A binder at this site has to cover hydrophobic side chains that lie among acidic and basic ones, without burying a charge that has no partner. The target is a calmodulin-binding protein from an unclassified Stenotrophomonas, possibly a single domain of it, and the binder is a helical minibinder of 74 residues.

Target sequence: MKRATLLLVLIATGPFSALAQSQPQSIVYFAMIDRSRAISQQEFIFGVTDPAVIQRIRTEGLGNGGQGADVIGGIIKRGRKSYNPSWNFHFVPETVNASIEGPLECDATAMAVEDHIDHIGTPPLLPGFAWCPWNMKVIREVKPILD

Starting binder: MSKKRKEYLEKLEKLKKKFPGIPPETIAAIFYLLVSGNEKKAEKLAREFQKELGLNDDKDNSGEKLFEAAKKAA

The two are predicted to dock like this:
């Protein structure tokens, strides 16, 4: 087609296309810790992209004097992120919710996941890679250095 | 386990077997988002996975094929 439609394709190939592709997807980061203090407490830092989930964590978790009942959950992947340096796994930020009601067994301590990291995703450990640590609570919003 | 949980896991296992060259965590994340009604986020993740493959992508284990199969399964 040699009409104006083809000219729109040319616009998509210019340097300005990178700016259009940079439309913001805000990631807000939080730290959570195990409610139990019997073991050394390392923060688990995770990102969240869903604005409704971010708001719920800010109001129901953090804003409720730290007494929020919500469980953080989502899909995890192996691999260490710079913002979560103490752990060799991380949430996929797009999958994070403040209350998991899915069909999966998801409760495990962070230590249990770390100690069995090569076995995640098959019975008996997190057979869908869904993790929802019931013993952890969100304690603060953080601004990590991402590079 | 509940009937919904059993069906979900059975579908996920079928997807994992169909795409043995795709990390199972990536399959799980995309399927989870589709089942949760978040099709745009699932498509975005599939595209990001495809970018990570670069020039060495496997035609049978592509992000596009995974997204379409997972969408049908969801």
């Amino acid at each position: 087609m040699k009409r104006a439609t083809l000219l729109l394709v040319l616009i998509a190939t210019g340097p300005f296309s990178a700016l259009a592709q940079s439309q913001p997807q805000s990631i807000v980061y939080f730290a959570m810790i195990d409610r139990s203090r019997a073991i050394s407490q390392q923060e688990f830092i995770f990102g969240v992209t869903d604005p409704a989930v971010i708001q719920r964590i800010r109001t129901e978790g953090l804003g409720n004097g730290g007494q929020g009942a919500d469980v953080i959950g989502g899909i995890i992947k192996r691999g260490r992120k710079s913002y979560n340096p103490s752990w060799n796994f991380h949430f996929v930020p797009e999958t994070v919710n403040a209350s998991i009601e899915g069909p999966l067994e998801c409760d495990a301590t962070a230590m249990a996941v770390e100690d069995h990291i090569d076995h995640i995703g098959t019975p008996p450990l997190l057979p869908g890679f869904a993790w929802c640590p019931w013993n952890m609570k969100v304690i603060r919003e953080v601004k990590p250095i991402l590079d | 386990m509940s009937k919904k949980r059993k069906e979900y896991l059975e579908k996920l296992e079928k997807l994992k077997k169909k795409f043995p060259g795709i990390p199972p965590e990536t399959i799980a994340a995309i399927f989870y988002l589709l089942v949760s009604g978040n099709e745009k986020k699932a498509e975005k993740l599939a595209r990001e996975f495809q970018k990570e493959l670069g020039l060495n992508d496997d035609k049978d284990n592509s992000g596009e094929k995974l997204f379409e199969a997972a969408k049908k399964a969801a």

All structures and outcomes described here are computed, and none is measured. Each candidate edits the best design so far, initially the starting binder, and its edits are dropped unless stated otherwise.

## Candidate 1

The binder's Ala29, in helix 2, rests against the target's Ile75 and Val92. What happens on changing alanine 29 to leucine?

Result: The calculation strongly disfavors the edit and cannot place the binder reliably. Leucine suits hydrophobic neighbors chemically, so the likely trouble is its size.

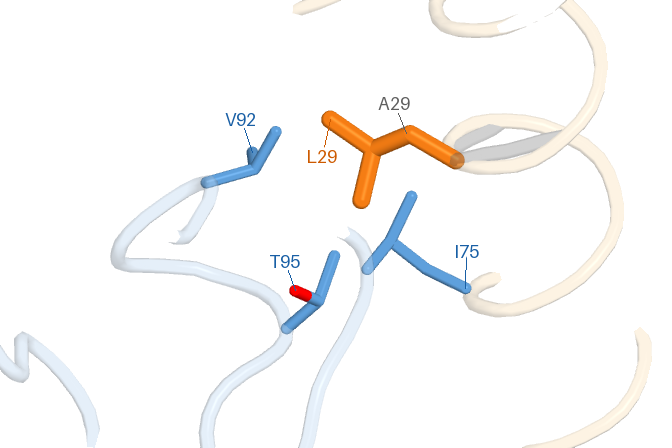
Alanine 29 to leucine, overlaid on the earlier pose, with the old side chain gray, the new one orange and target Ile75, Val92 and Thr95 blue. In every panel, a dashed line is a polar contact in that particular model; a bond that most other predictions lack is treated as absent in the text.

## Candidate 2

Lys4 in binder helix 1 has no steady target contact, while Ala28 in helix 2 touches the target's Phe129. How does lysine 4 to tyrosine fare with alanine 28 to phenylalanine?

Result: The pair is strongly disfavored, and no dependable complex emerges. A ring at position 28 may crowd Phe129, but neither edit is isolated.

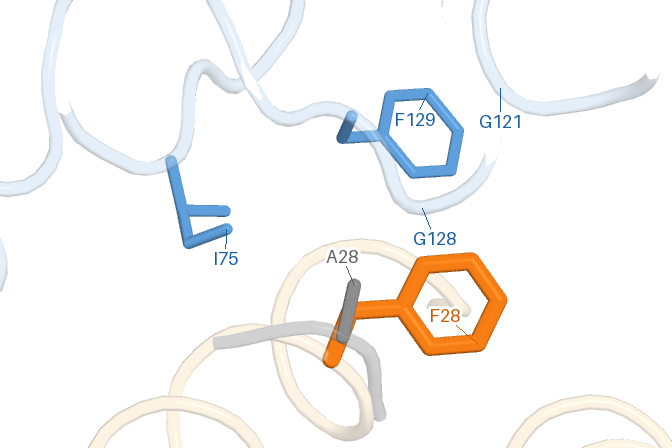
Alanine 28 to phenylalanine, with target Ile75, Gly121, Gly128 and Phe129.

## Candidate 3

Methionine is unbranched and flexible. What does alanine 29 to methionine do where the binder meets the target's Ile75 and Val92?

Result: This candidate is heavily disfavored, with its placement uncertain. Flexibility apparently does not make up for the added length.

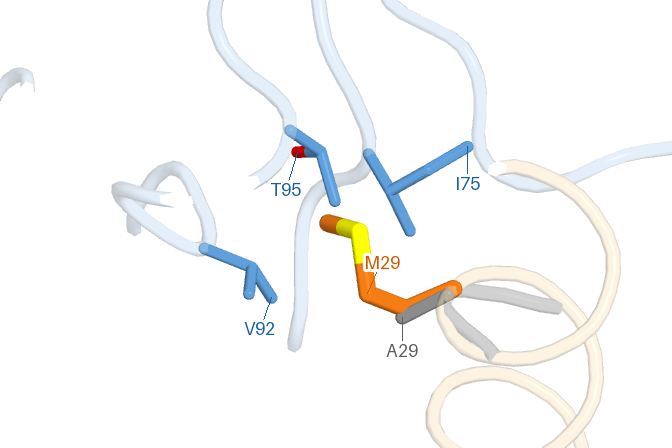
Alanine 29 to methionine, overlaid on the earlier pose beside target Ile75, Val92 and Thr95.

## Candidate 4

In binder helix 1, Tyr8 and Leu9 both touch the target's Leu104, and Leu9 also reaches its Pro127. What follows from tyrosine 8 to lysine with leucine 9 to phenylalanine?

Result: The calculation disfavors them by a wide margin and gives no trustworthy contacts. Either the new charge or the bulkier ring could upset the packing around Leu104.

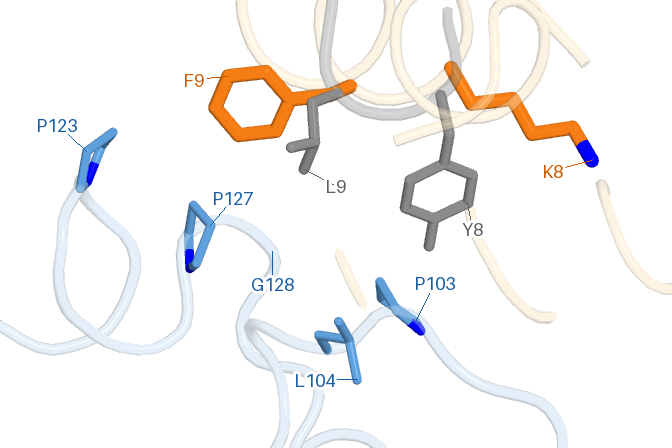
Tyrosine 8 to lysine and leucine 9 to phenylalanine, with target Pro103, Leu104 and Pro127.

## Candidate 5

Leu33 in binder helix 2 lies against the target's Glu94 and Thr95. How does leucine 33 to tyrosine compare?

Result: Tyrosine is strongly disfavored, leaving the binding arrangement unresolved. Its hydroxyl could suit polar neighbors, but the rigid ring may not fit where leucine does.

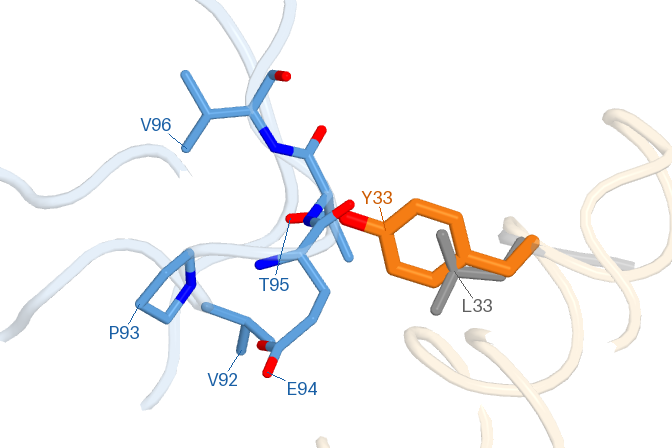
Leucine 33 to tyrosine, overlaid on the earlier pose near target Val92, Glu94 and Thr95.

## Candidate 6

The binder's Ala28 touches target Phe129, and its Lys41, in helix 3, forms a salt bridge with target Asp50. What comes of alanine 28 to arginine with lysine 41 to threonine?

Result: The combination is heavily disfavored and has no reliable position on the target. Crowding at position 28 and loss of the charge pair are both plausible causes.

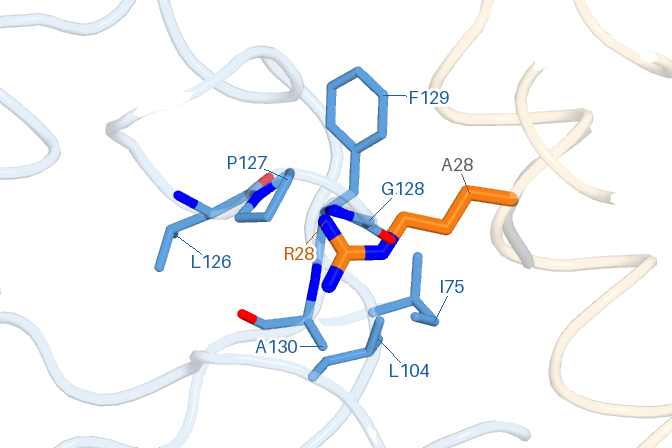
Alanine 28 to arginine, overlaid on the earlier pose among target Ile75, Leu104 and Phe129.

## Candidate 7

The binder's Lys4 has no regular target partner, whereas its Lys41 pairs with target Asp50. What about lysine 4 to tyrosine with lysine 41 to leucine?

Result: The calculation strongly disfavors this pair, and the interface is uncertain. Leucine cannot keep the salt bridge, although Tyr4, shared with candidate 2, could also be responsible.

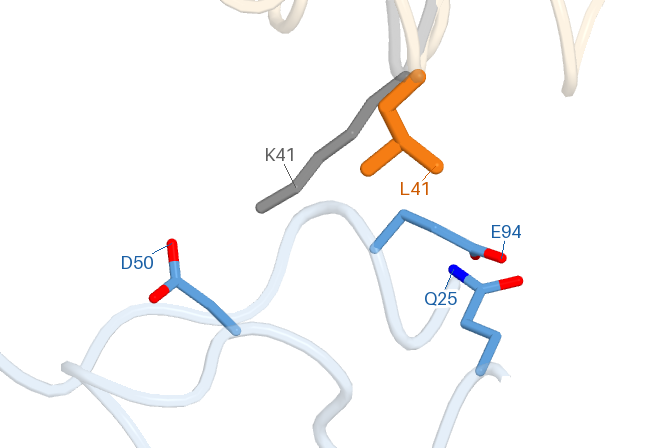
Lysine 41 to leucine, overlaid on the earlier pose with target Gln25, Asp50 and Glu94.

## Candidate 8

Arg5 in binder helix 1 lies along the target's Pro103, Leu104 and Glu105, with a hydrogen bond to the Pro103 backbone and a salt bridge to Glu105. Ala46 in binder helix 3 makes no lasting target contact. What is the effect of arginine 5 to glutamine with alanine 46 to glycine?

Result: The candidate is favored by the calculation and becomes the best design so far, so both edits carry forward. Gln5 keeps the backbone hydrogen bond and the contacts with Pro103 and Leu104, but lets go of Glu105. Elsewhere, the binder's Glu25 gains a hydrogen bond to the backbone of target Arg78. Glutamine's neutral amide may supply all that this spot needs, but the gain cannot be assigned to either edit alone.

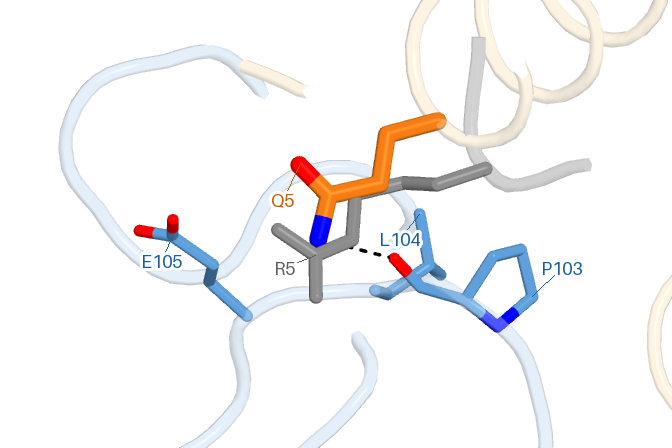
Arginine 5 to glutamine, with target Pro103, Leu104 and Glu105.

## Candidate 9

The binder's Ala28 meets target Phe129, and its Glu48, in helix 3, sits near the like charge of target Glu94. How does alanine 28 to valine fare with glutamate 48 to valine?

Result: Together they are strongly disfavored, with no credible model of the complex. Any relief of repulsion may be outweighed by bulk at position 28 or by valine's poor fit to helices.

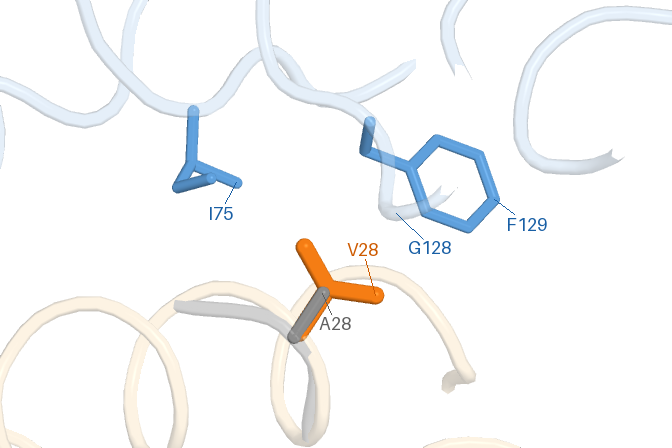
Alanine 28 to valine, overlaid on the earlier pose beside target Ile75, Gly128 and Phe129.

## Candidate 10

Glu25 in binder helix 2 touches target Lys77 and Phe129, and holds target Arg78 by a salt bridge and a backbone hydrogen bond. The binder's Lys41 pairs with target Asp50. What happens with glutamate 25 to methionine and lysine 41 to alanine?

Result: The calculation heavily disfavors the edits and cannot settle where the binder sits. Each removes a salt-bridging charge, suggesting that at least one of these pairings matters.

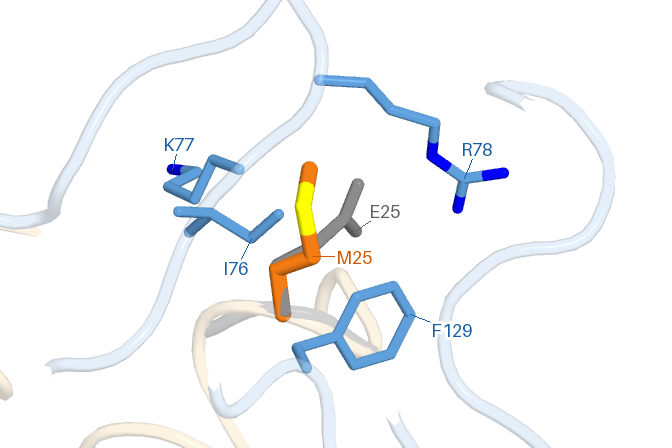
Glutamate 25 to methionine, overlaid on the earlier pose with target Lys77, Arg78 and Phe129.

## Candidate 11

Asp57 lies in a binder loop and has no stable contact with the target. What does aspartate 57 to asparagine do?

Result: It is neither favored nor disfavored to any clear degree, and Asp57 stays. Asn57 finds no target partner either, so this charge seems unimportant to the interface.

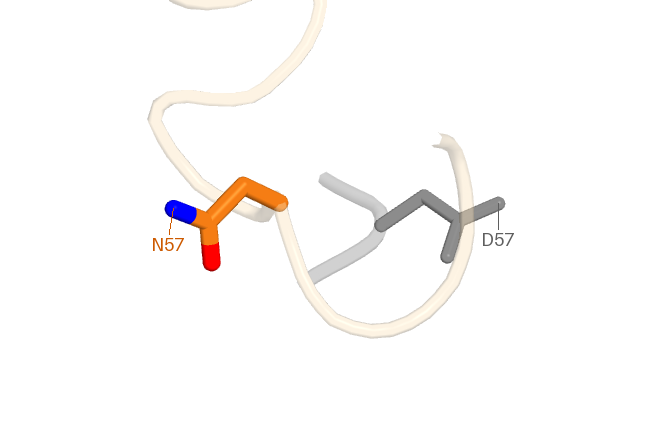
Aspartate 57 to asparagine, with no target residue close enough to draw.

## Candidate 12

Ile27 belongs to binder helix 2 but does not consistently touch the target. How does isoleucine 27 to valine compare?

Result: The calculation is essentially indifferent, and Ile27 is retained. Val27 also stays off the interface, where a slightly smaller side chain appears tolerable.

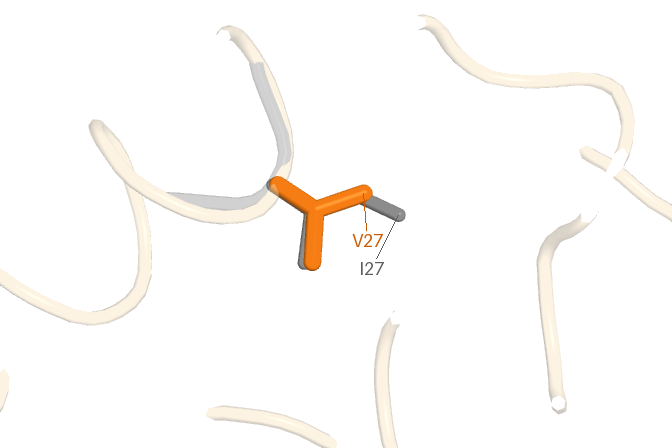
Isoleucine 27 to valine, with no target residue near enough to show.

## Candidate 13

In binder helix 2, Ala29 touches target Ile75 and Val92, and Tyr32 touches target Ile75 and Thr95. What follows from alanine 29 to tyrosine with tyrosine 32 to methionine?

Result: This pairing is strongly disfavored, and its contacts cannot be trusted. Crowding at position 29 would agree with candidates 1 and 3, though losing the Tyr32 ring may contribute.

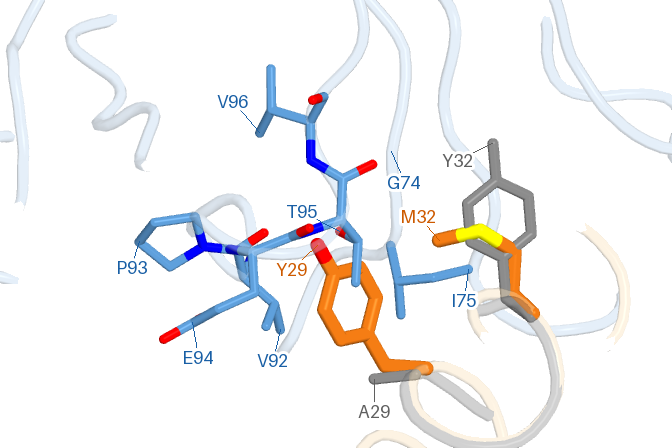
Alanine 29 to tyrosine and tyrosine 32 to methionine, overlaid on the earlier pose near target Ile75, Val92 and Thr95.

## Candidate 14

The binder's Glu25 engages target Lys77, Arg78 and Phe129, while its Glu52, in helix 3, only grazes Lys77. What about glutamate 25 to tyrosine with glutamate 52 to methionine?

Result: The edits are disfavored by a large margin, with no convincing placement. Removing acidic groups beside the basic Lys77 and Arg78 is a likely cause, though their separate effects are unknown.

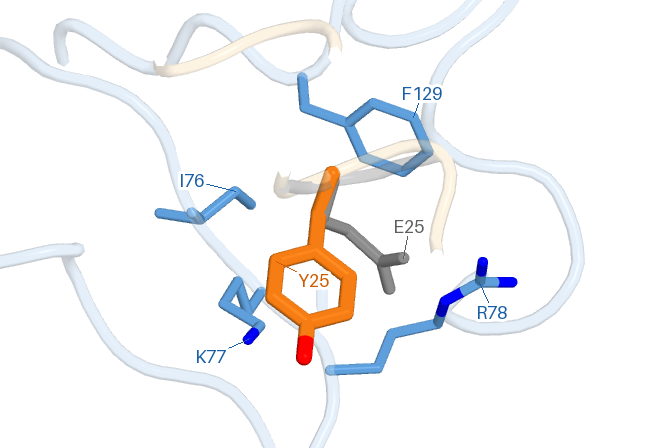
Glutamate 25 to tyrosine, overlaid on the earlier pose with target Lys77, Arg78 and Phe129.

## Candidate 15

The binder's Leu9 nestles against the target's Leu104 and Pro127. What is the effect of leucine 9 to glutamate?

Result: The calculation disfavors it. Glu9 still touches Pro127 but loses Leu104, and the binder's Glu25 loses its hydrogen bond to the backbone of target Arg78. A carboxylate is probably a poor cover for this nonpolar patch.

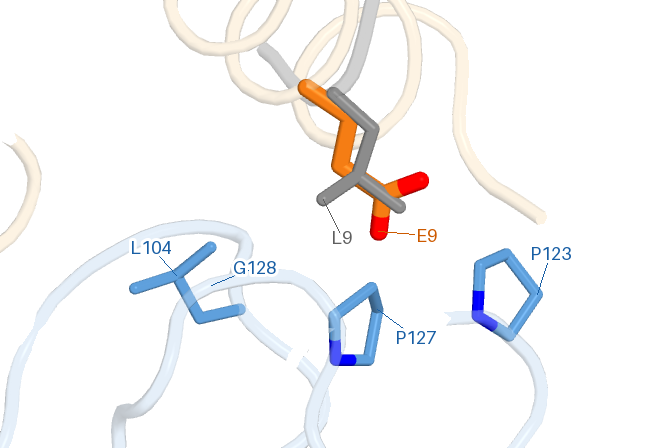
Leucine 9 to glutamate, with target Leu104, Pro123, Pro127 and Gly128.

## Candidate 16

With Gln5 and Gly46 now in the binder, Ala29 still meets target Ile75 and Val92. How does alanine 29 to methionine fare in this setting?

Result: Methionine is disfavored, by a smaller margin than in candidate 3. Met29 keeps Val92 but loses Ile75. The binder's Leu45 leaves Val92, and its Glu25 loses the hydrogen bond to target Arg78. Its Lys41 trades close packing against target Asp50 for a hydrogen bond to the backbone of target Glu94. These scattered shifts suggest that the longer side chain nudges the whole binder out of place.

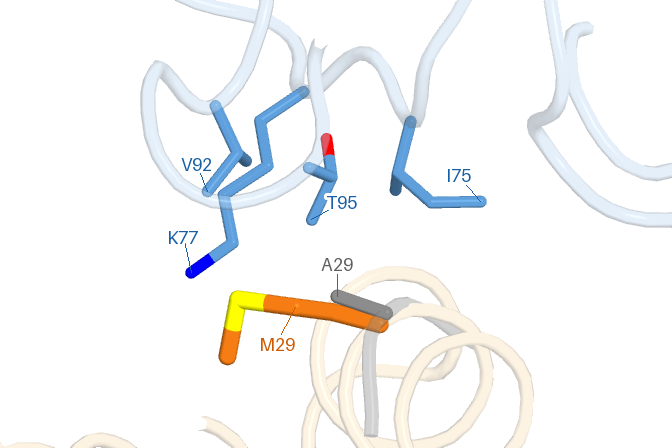
Alanine 29 to methionine, with target Ile75, Lys77, Val92 and Thr95.

## Candidate 17

The binder's Leu33 contacts the target's Glu94 and Thr95. What comes of leucine 33 to glutamate?

Result: The calculation strongly disfavors the edit. Glu33 retains only Thr95, and the binder's Ala29 and Leu45 both part from target Val92. Repulsion from Glu94 may loosen the neighboring hydrophobic contacts.

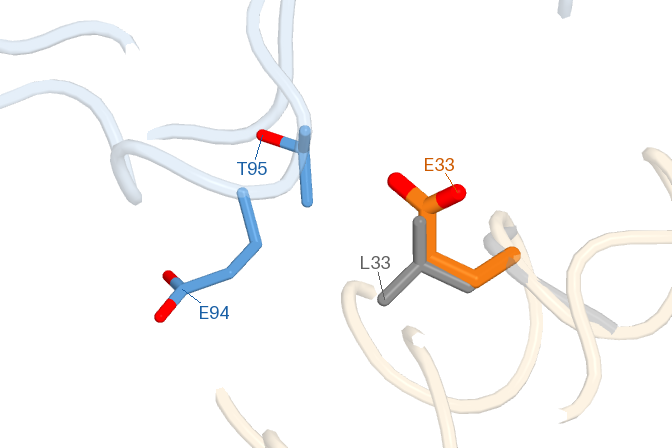
Leucine 33 to glutamate, with the old binder overlaid on the new pose beside target Glu94 and Thr95.

## Candidate 18

The binder's Ala29 and Tyr32 share target Ile75, and touch target Val92 and Thr95 respectively. What happens with alanine 29 to isoleucine and tyrosine 32 to phenylalanine?

Result: The pair is disfavored. Both positions keep their partners, Ile29 also reaches target Lys77, and binder Lys41 gains a hydrogen bond to the backbone of target Glu94. However, the binder's Glu25 and Thr26 lose their hydrogen bonds to target Arg78 and Lys77 respectively, and Lys41 fits less closely against target Asp50. Bulk at position 29 may be displacing these polar contacts, although the missing hydroxyl at position 32 is not tested alone.

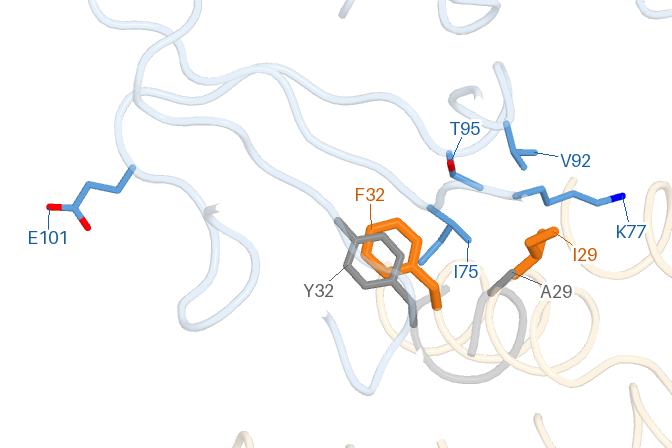
Alanine 29 to isoleucine and tyrosine 32 to phenylalanine, with target Ile75, Lys77, Val92 and Thr95.

## Candidate 19

Leu53 in binder helix 3 has no persistent target contact. What does leucine 53 to glutamine do?

Result: The calculation favors this edit, and it is kept. Gln53 makes no steady contact either, so the interface does not explain the gain.

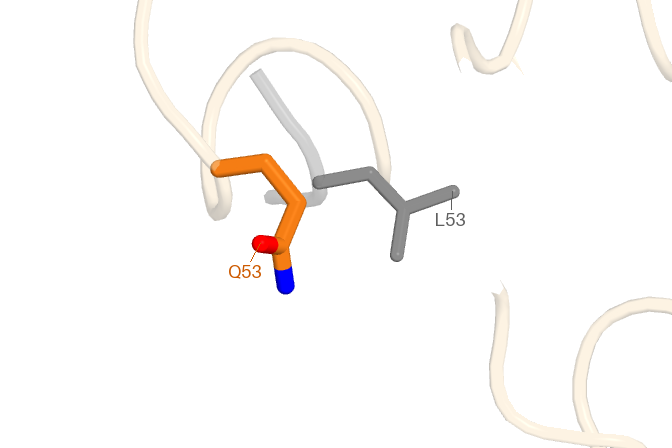
Leucine 53 to glutamine, with no target residue close enough to draw.

## What this target wants

Candidate 19 is the best design overall. It carries arginine 5 to glutamine, alanine 46 to glycine and leucine 53 to glutamine, is favored over the starting binder, and has a confidently predicted interface.

Final binder: MSKKQKEYLEKLEKLKKKFPGIPPETIAAIFYLLVSGNEKKAEKLGREFQKEQGLNDDKDNSGEKLFEAAKKAA

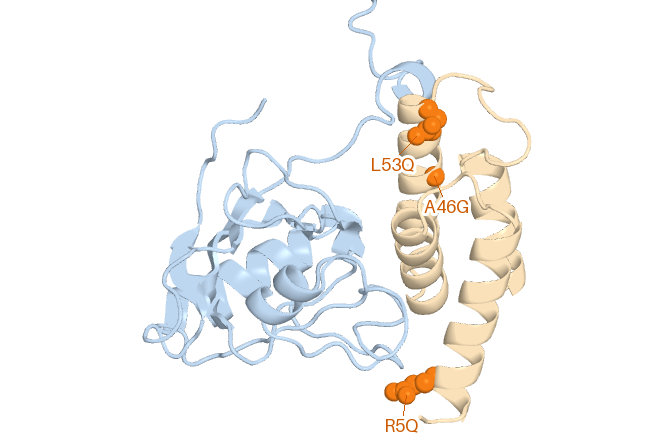
The final complex, with the target pale blue, the binder pale orange and the side chains that differ from the start as orange spheres.

In binder helix 2, the predictions favor small side chains at Ala28, against target Phe129, and Ala29, against target Ile75 and Val92. Every enlargement tried is disfavored, although position 28 is only ever edited alongside another. Nearby, the binder keeps aromatic Tyr32 against target Ile75 and Thr95, and aliphatic Leu33 against Thr95. Its nonpolar Pro24 and Leu45, both untested, cover Phe129 and Val92 respectively.

In binder helix 1, the favored design places Tyr8 and hydrophobic Leu9 over target Leu104, with Gln5 hydrogen bonding to the backbone of target Pro103. A salt bridge to target Glu105 appears dispensable. The predictions do favor keeping acidic Glu25 opposite target Arg78 and basic Lys41 opposite target Asp50, though that evidence comes from paired edits. The binder's Thr26 adds a hydrogen bond to target Lys77.

The calculation argues against added bulk at binder positions 28 and 29, glutamate at 9 or 33, tyrosine at 33, and loss of charge at 25 or 41. It favors preserving the close fit of helix 2, and leaves more freedom at some positions off the interface, such as 27, 53 and 57.